The target is CDGSH iron-sulfur domain-containing protein 1 from Trichinella, and the binder is a nanobody, numbered sequentially along its chain.

Target sequence: MPTFMDIARDFFIFVVGTCTGYLISKSTELGSKKEQLVNLSIEKESAKIVHSVDIEDIGELKAYCRCWRSKSFPFCDGSHTDHNINTGDNVGPLIVKRSP

Starting nanobody: EVQLVESGGGLVQPGGSLRLSCAASGFTYSADNMSWVRQAPGKGLEWVSYISDDGGYINYADSVKGRFTISRDNSKNTLYLQMNSLRAEDTASYYCAREDYSRGGEMVWGQGTLVTVSS

This is the structural model for those sequences.
Amino acid sequence: MPTFMDIARDFFIFVVGTCTGYLISKSTELGSKKEQLVNLSIEKESAKIVHSVDIEDIGELKAYCRCWRSKSFPFCDGSHTDHNINTGDNVGPLIVKRSP
Amino acid sequence: EVQLVESGGGLVQPGGSLRLSCAASGFTYSADNMSWVRQAPGKGLEWVSYISDDGGYINYADSVKGRFTISRDNSKNTLYLQMNSLRAEDTASYYCAREDYSRGGEMVWGQGTLVTVSS
């Protein structure tokens, strides 16, 4: 016959299991919402992100971010390579260069 | 043609340091953006660090930030990775890589150099 302690233990295990499942579900939901956005983290205080570059400032070659993950946005910092390795994606920078 | 040759790997104790080199050879070498990528035994590839062609933009994976330093000497066509405070989880084959922009960003790899961090 089950004791009071047996019932209390089983109830505790059930509550912990339910809470754990809920937290995992919420974590999955938050991750899915983030993946729908293109810009996950860059200057989120601004209503829109726009960068301008004068042609004179490009020098010989400049690489611009197209993955929205660069920590030096709008310039490429190689974050697209990490993204591609982890996801199998094919994102690369925009290359702007002077003709020889 | 441009070839990439890594060197400087070896066995080192935890907390130790190593400096990896990547020599680019070939008369047509252009100073492209360069990366270090590693592969631990039995694991997938992990991006480590990036440096732009002029050295103006540098980035690191969080796992190595503060311990590793990427640099380049364009007069010698050489890329470097200074690795300090090495840990067992840094054990891997280390590859230098370039994106060949004339070929649509194709990644060109060296043969790798093995780094083993063990007591």

The site on the target comprises a loop region between Lys71 and Gly78, the helical stretch that follows, and a neighbouring surface that includes Leu61, Pro93 and Ile95. All structures and binding effects here are model predictions, and experiments might show otherwise.

## Mutant 1: position 50

The first mutation is tyrosine 50 to glutamate in the binder's CDR2, where the ring lies against target Cys76, Asp77 and Gly78. In the model, this looks like a large step backward. No reliable pose emerges, probably because the mutation removes ring packing and brings a negative charge near target Asp77.

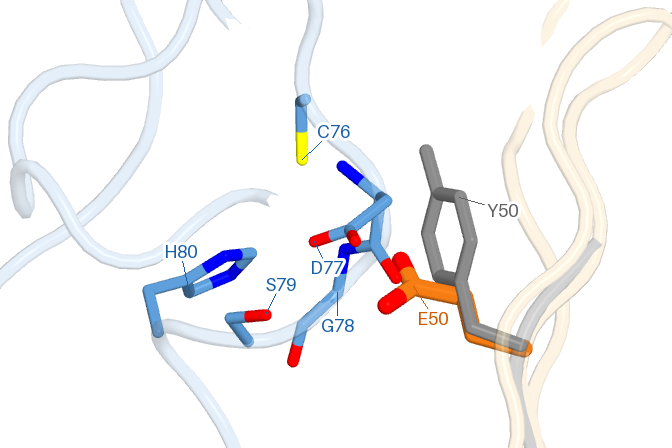
Tyrosine 50 to glutamate, overlaid on the earlier pose near target Cys76 to His80, with the old side chain gray, the new one orange and target residues blue. In every panel, a dashed line is a polar contact in that particular model; the text goes by what most predictions agree on, which may be fewer bonds.

## Mutant 2: positions 31, 101 and 106

This mutant combines alanine 31 to aspartate, tyrosine 101 to phenylalanine and glutamate 106 to lysine. Only Tyr101, in CDR3, has steady contacts, with target Pro93 and Ile95. Predicted binding is far weaker than for the working design. The binder cannot be placed confidently, so the lost hydroxyl cannot be separated from the charge changes.

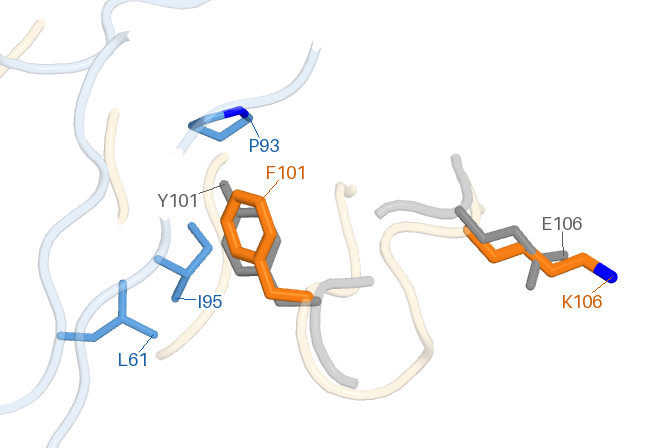
Tyrosine 101 to phenylalanine and glutamate 106 to lysine, overlaid on the earlier pose with target Leu61, Pro93 and Ile95.

## Mutant 3: positions 50, 54 and 101

The mutations are tyrosine 50 to valine, aspartate 54 to glutamine and tyrosine 101 to valine. The tyrosines cover the target's Cys76 loop and Pro93 patch, while Asp54 grazes target Lys62. Should these be made, recognition is expected to deteriorate sharply. The pose is uncertain, and valine may be too short to replace either ring.

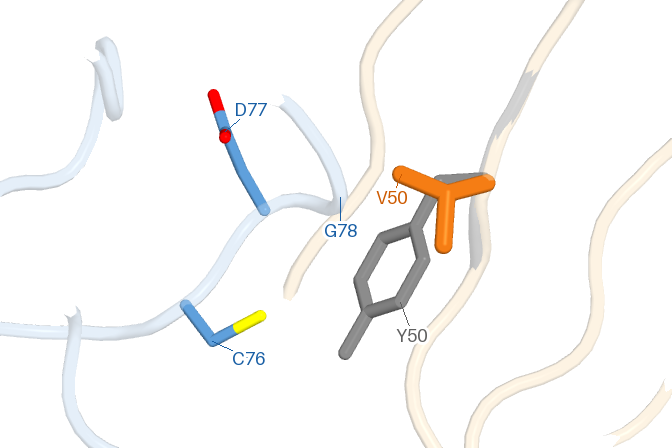
Tyrosine 50 to valine, overlaid on the earlier pose beside target Cys76, Asp77 and Gly78.

## Mutant 4: positions 50, 57 and 101

Here the changes are tyrosine 50 to leucine, tyrosine 57 to glutamate and tyrosine 101 to arginine. Tyr57 rests on target Ser72 and Phe75, and the others sit as before. The computed result looks like a major setback. No dependable pose is found, plausibly because so much aromatic packing disappears at once.

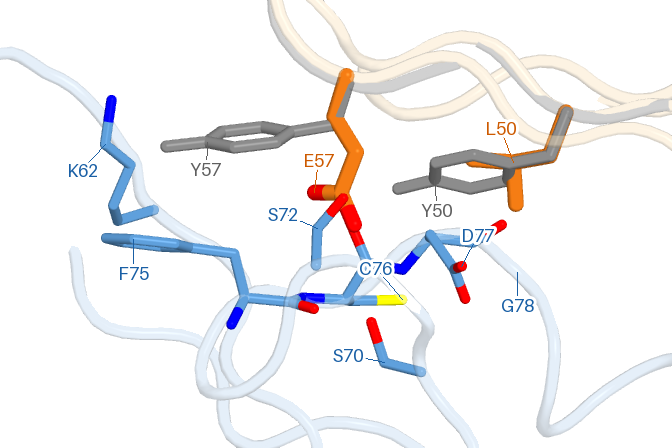
Tyrosine 57 to glutamate and tyrosine 50 to leucine, overlaid on the earlier pose near target Ser72, Phe75 and Asp77.

## Mutant 5: position 35

Serine 35 to asparagine alters a CDR1 residue with no steady target contact. This binder is predicted to bind more strongly, and becomes the working design. Asn35 only brushes target Thr81, while binder Asn59 gains a hydrogen bond to the backbone of target Asp77 and binder Leu45 leaves target Ile85. The benefit may therefore come from a small change in how the binder sits.

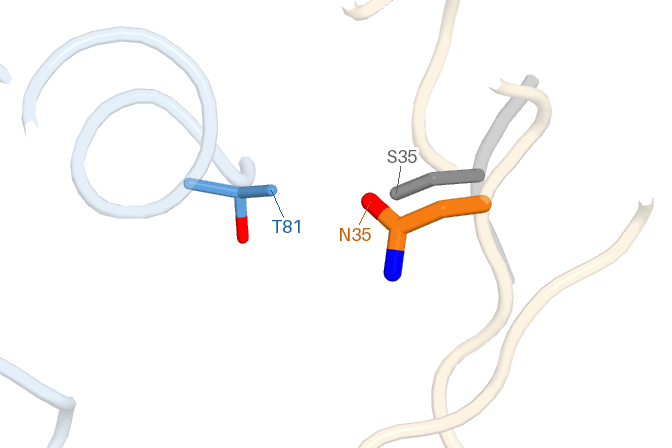
Serine 35 to asparagine beside target Thr81.

## Mutant 6: positions 31, 53 and 99

Alanine 31 to lysine and aspartate 53 to methionine replace residues that skim target Leu61, while glutamate 99 to threonine replaces one that packs against and hydrogen-bonds to target His80. With these mutations, modelled recognition deteriorates greatly. The complex is not confidently placed, and threonine is possibly too short to reach the histidine.

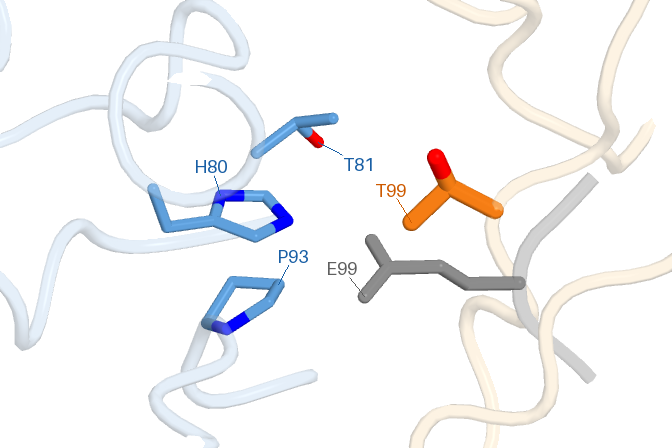
Glutamate 99 to threonine with target His80, Thr81 and Pro93.

## Mutant 7: positions 34, 52 and 54

This mutant carries methionine 34 to glutamate, serine 52 to leucine and aspartate 54 to glycine. Of the old residues, only Asp54 engages the target, now through a salt bridge with Lys62. The prediction looks like a long step backward. The salt bridge goes, Leu52 presses on target Cys76 and Asp77, and the pose shifts. Despite some new contacts, binder Tyr50 loses target Cys76 and binder Tyr57 loses target Phe75, suggesting that leucine may crowd the loop.

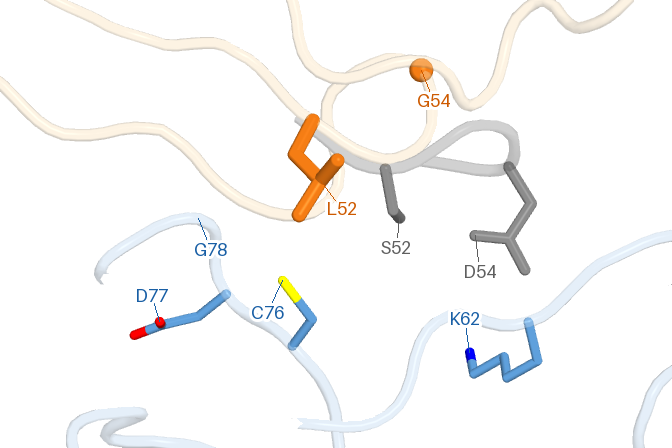
Serine 52 to leucine and aspartate 54 to glycine near target Lys62, Cys76 and Asp77.

## Mutant 8: positions 50, 53 and 99

Tyrosine 50 to arginine, aspartate 53 to proline and glutamate 99 to serine alter the residues facing target Asp77, Leu61 and His80, respectively. Computed binding is much weaker than for the working design. No trustworthy pose results. Arginine might pair with an aspartate, but any such benefit apparently fails to offset the losses.

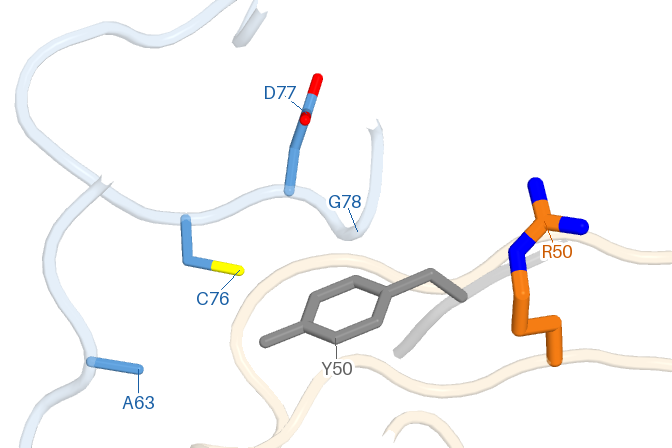
Tyrosine 50 to arginine near target Cys76, Asp77 and Gly78.

## Mutant 9: positions 31, 33 and 53

The mutations are alanine 31 to arginine, asparagine 33 to proline and aspartate 53 to tyrosine. All the old residues lightly touch target Leu61, and Asn33 also target Ala63. Once these are made, recognition is predicted to improve, and all three enter the working design. Arg31 forms a salt bridge with target Glu60, Tyr53 packs on target Leu61, and Pro33 has no steady contact. Matching charge and covering a hydrophobic side chain probably outweigh the loss of binder Tyr50's contact with target Cys76 and of binder Asn59's backbone bond, though no mutation is tested alone.

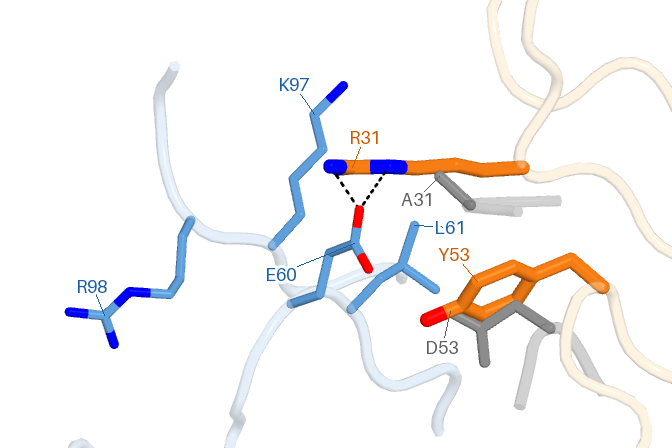
Alanine 31 to arginine and aspartate 53 to tyrosine beside target Glu60 and Leu61.

## Mutant 10: positions 50, 53 and 101

Tyrosine 50 to leucine, tyrosine 53 to isoleucine and tyrosine 101 to lysine replace the rings on the target's Asp77 loop, Leu61 and Pro93 patch. In the model, this looks like a severe setback. The pose is unresolved, and a charged lysine seems ill suited to the nonpolar patch, although the other changes may matter as much.

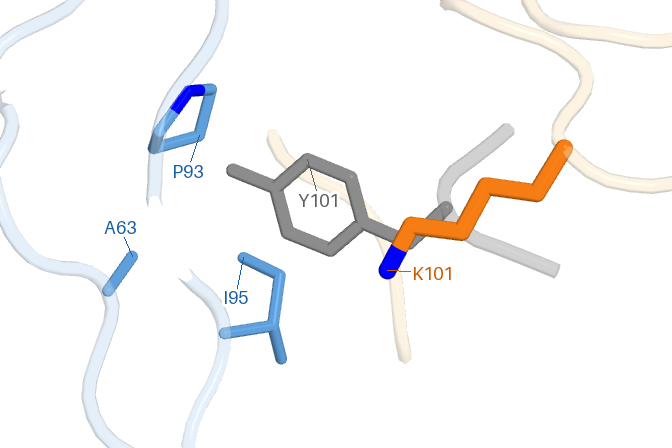
Tyrosine 101 to lysine, overlaid on the earlier pose near target Ala63, Pro93 and Ile95.

## Mutant 11: positions 53, 57 and 101

Tyrosine 53 to isoleucine, tyrosine 57 to valine and tyrosine 101 to methionine affect contacts with target Leu61, Ser72 and Phe75, and Pro93 and Ile95, respectively. This binder is expected to bind more weakly than the working design. Ile53 keeps target Leu61, but Val57 meets target Asp77 instead, Met101 retains only target Ile95, and binder Arg31 stops packing on target Glu60. These hydrophobic replacements seem to preserve only part of the fit.

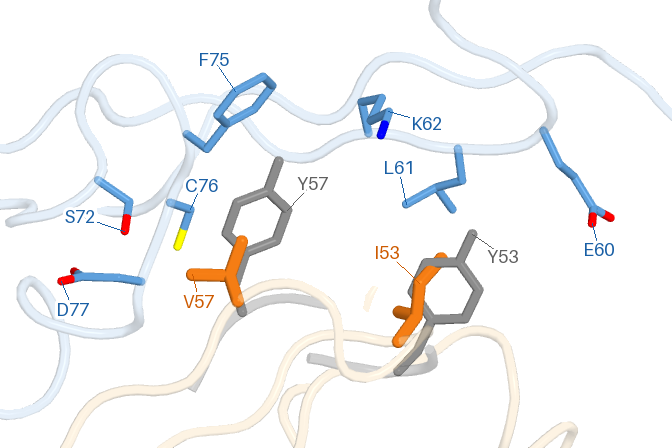
Tyrosine 57 to valine and tyrosine 53 to isoleucine with target Leu61, Phe75 and Asp77.

## Mutant 12: positions 53, 101 and 107

Tyrosine 53 to isoleucine and tyrosine 101 to phenylalanine, at target Leu61 and the Pro93 patch, accompany methionine 107 to arginine, which replaces a glancing contact with target Thr81. Should these be made, predicted recognition deteriorates markedly. Phe101 keeps its partners and adds target Ala63, but Ile53 hardly reaches target Leu61, Arg107 has no steady contact, and binder Arg31 again loses its packing. These changes do not fully explain so large a decline.

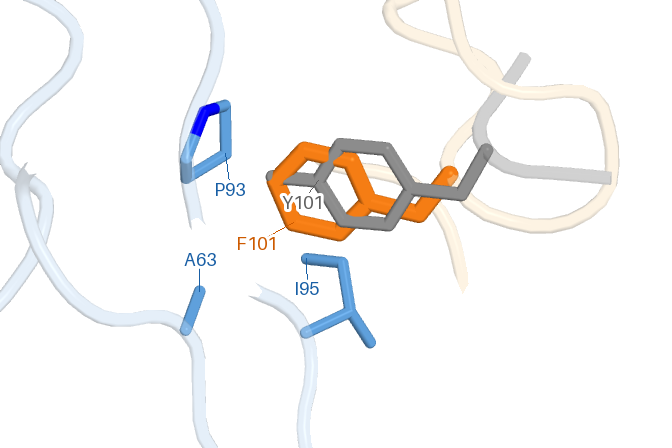
Tyrosine 101 to phenylalanine against target Ala63, Pro93 and Ile95.

## Mutant 13: positions 29, 50 and 99

This mutant combines tyrosine 29 to aspartate, tyrosine 50 to alanine and glutamate 99 to isoleucine. Tyr29 has no steady contact, whereas the others hold the target's Asp77 loop and His80. The modelled outcome looks far worse. No credible pose forms, perhaps because alanine leaves a gap and isoleucine's side chain cannot hydrogen-bond.

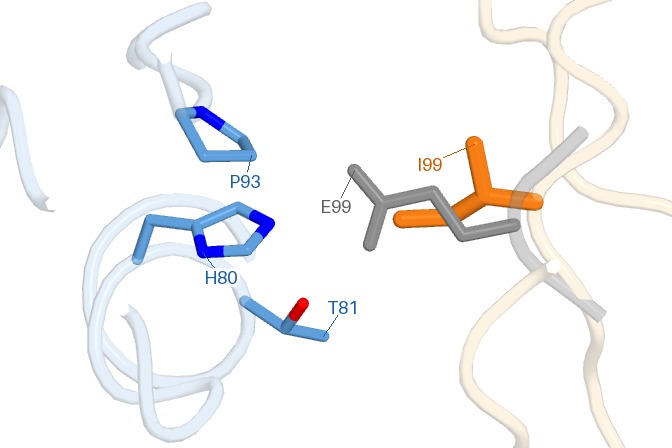
Glutamate 99 to isoleucine, overlaid on the earlier pose near target His80, Thr81 and Pro93.

## Mutant 14: position 50

Tyrosine 50 to asparagine alone replaces the ring on target Asp77 and Gly78. Predicted binding is far weaker than for the working design. Asn50 hydrogen-bonds to the backbone of both residues, yet binder Arg31 and Tyr53 lose their packing on target Glu60 and Leu61. The ring probably helps position the wider interface in a way these hydrogen bonds cannot.

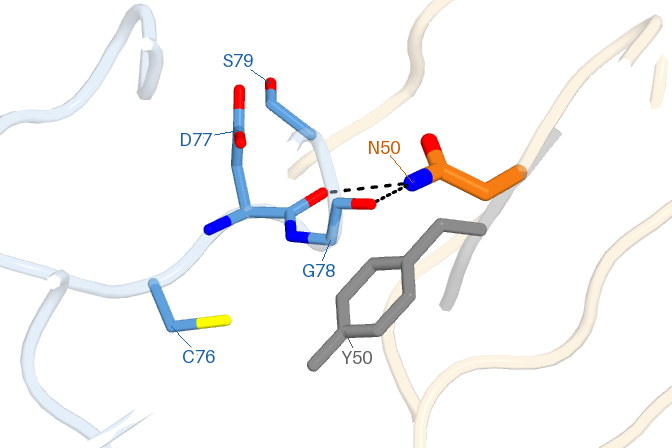
Tyrosine 50 to asparagine beside target Cys76 to Ser79.

## Mutant 15: positions 31, 50 and 99

Arginine 31 to lysine, tyrosine 50 to asparagine and glutamate 99 to tryptophan change the partners of target Glu60, Asp77 and Gly78, and His80, respectively. With these mutations, recognition is expected to fall steeply. The pose is unreliable, and since Asn50 is already costly alone, little can be inferred about the others.

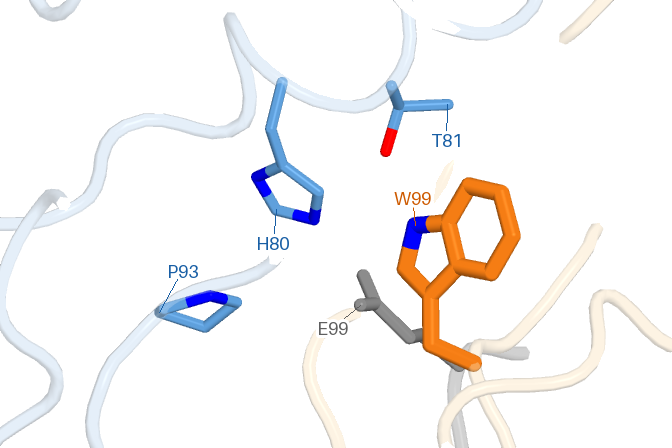
Glutamate 99 to tryptophan with target His80, Thr81 and Pro93.

## Mutant 16: positions 29, 34 and 57

Tyrosine 29 to glycine and methionine 34 to glutamate alter residues without steady contacts, while tyrosine 57 to glutamine replaces the ring on target Ser72 and Phe75. The prediction looks like an improvement, and all three are carried forward. Gly29 and Glu34 make no steady contact, but Gln57 hydrogen-bonds to target Ser72 while still packing on Phe75, which may suit this partly polar spot. Binder Asn59 trades its bond to target Ser79 for one to the Asp77 backbone, and binder Tyr101 exchanges target Pro93 for Leu61. Credit cannot be assigned to one mutation.

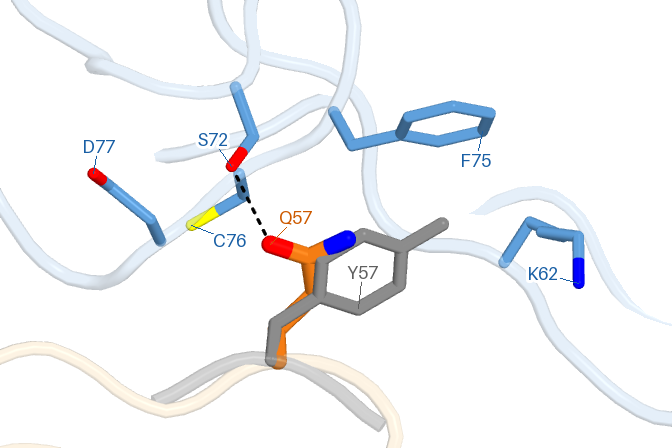
Tyrosine 57 to glutamine beside target Ser72 and Phe75.

## The resulting design

Mutant 16, which inherits the mutations of mutants 5 and 9, is the best overall, with a confidently modelled interface and far better predicted binding than the start.

Final sequence: EVQLVESGGGLVQPGGSLRLSCAASGFTGSRDPENWVRQAPGKGLEWVSYISYDGGQINYADSVKGRFTISRDNSKNTLYLQMNSLRAEDTASYYCAREDYSRGGEMVWGQGTLVTVSS

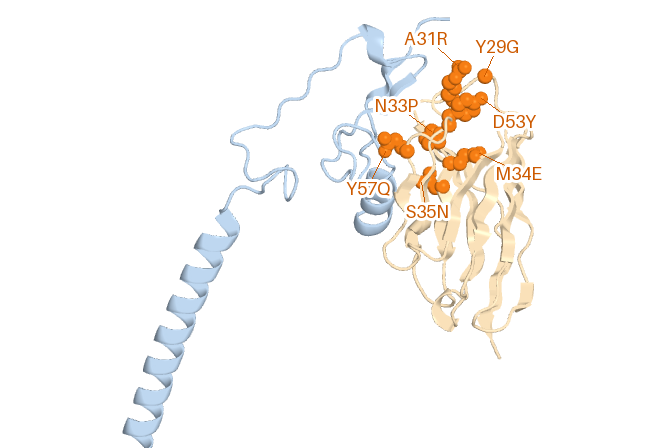
The final complex, with the target pale blue, the binder pale orange and side chains that differ from the start as orange spheres.

The predictions most clearly favor tyrosine at binder position 50, against target Asp77 and Gly78. On evidence from combined mutations, they also favor Glu99 bonding to target His80, Tyr101 on the hydrophobic surface around target Ile95, long side chains such as Arg31 and Tyr53 facing target Glu60 and Leu61, and a neutral polar Gln57 at target Ser72 and Phe75. Asn35 helps, apparently indirectly. Binder Trp47 on target Thr81 and Asp82, and binder Asn59 on target Asp77, persist but are untested.

The predictions disfavor replacing Tyr50, even with a residue that adds hydrogen bonds. Less certainly, they argue against replacing Glu99, putting charged or small side chains at binder position 101, and adding bulk at binder position 52.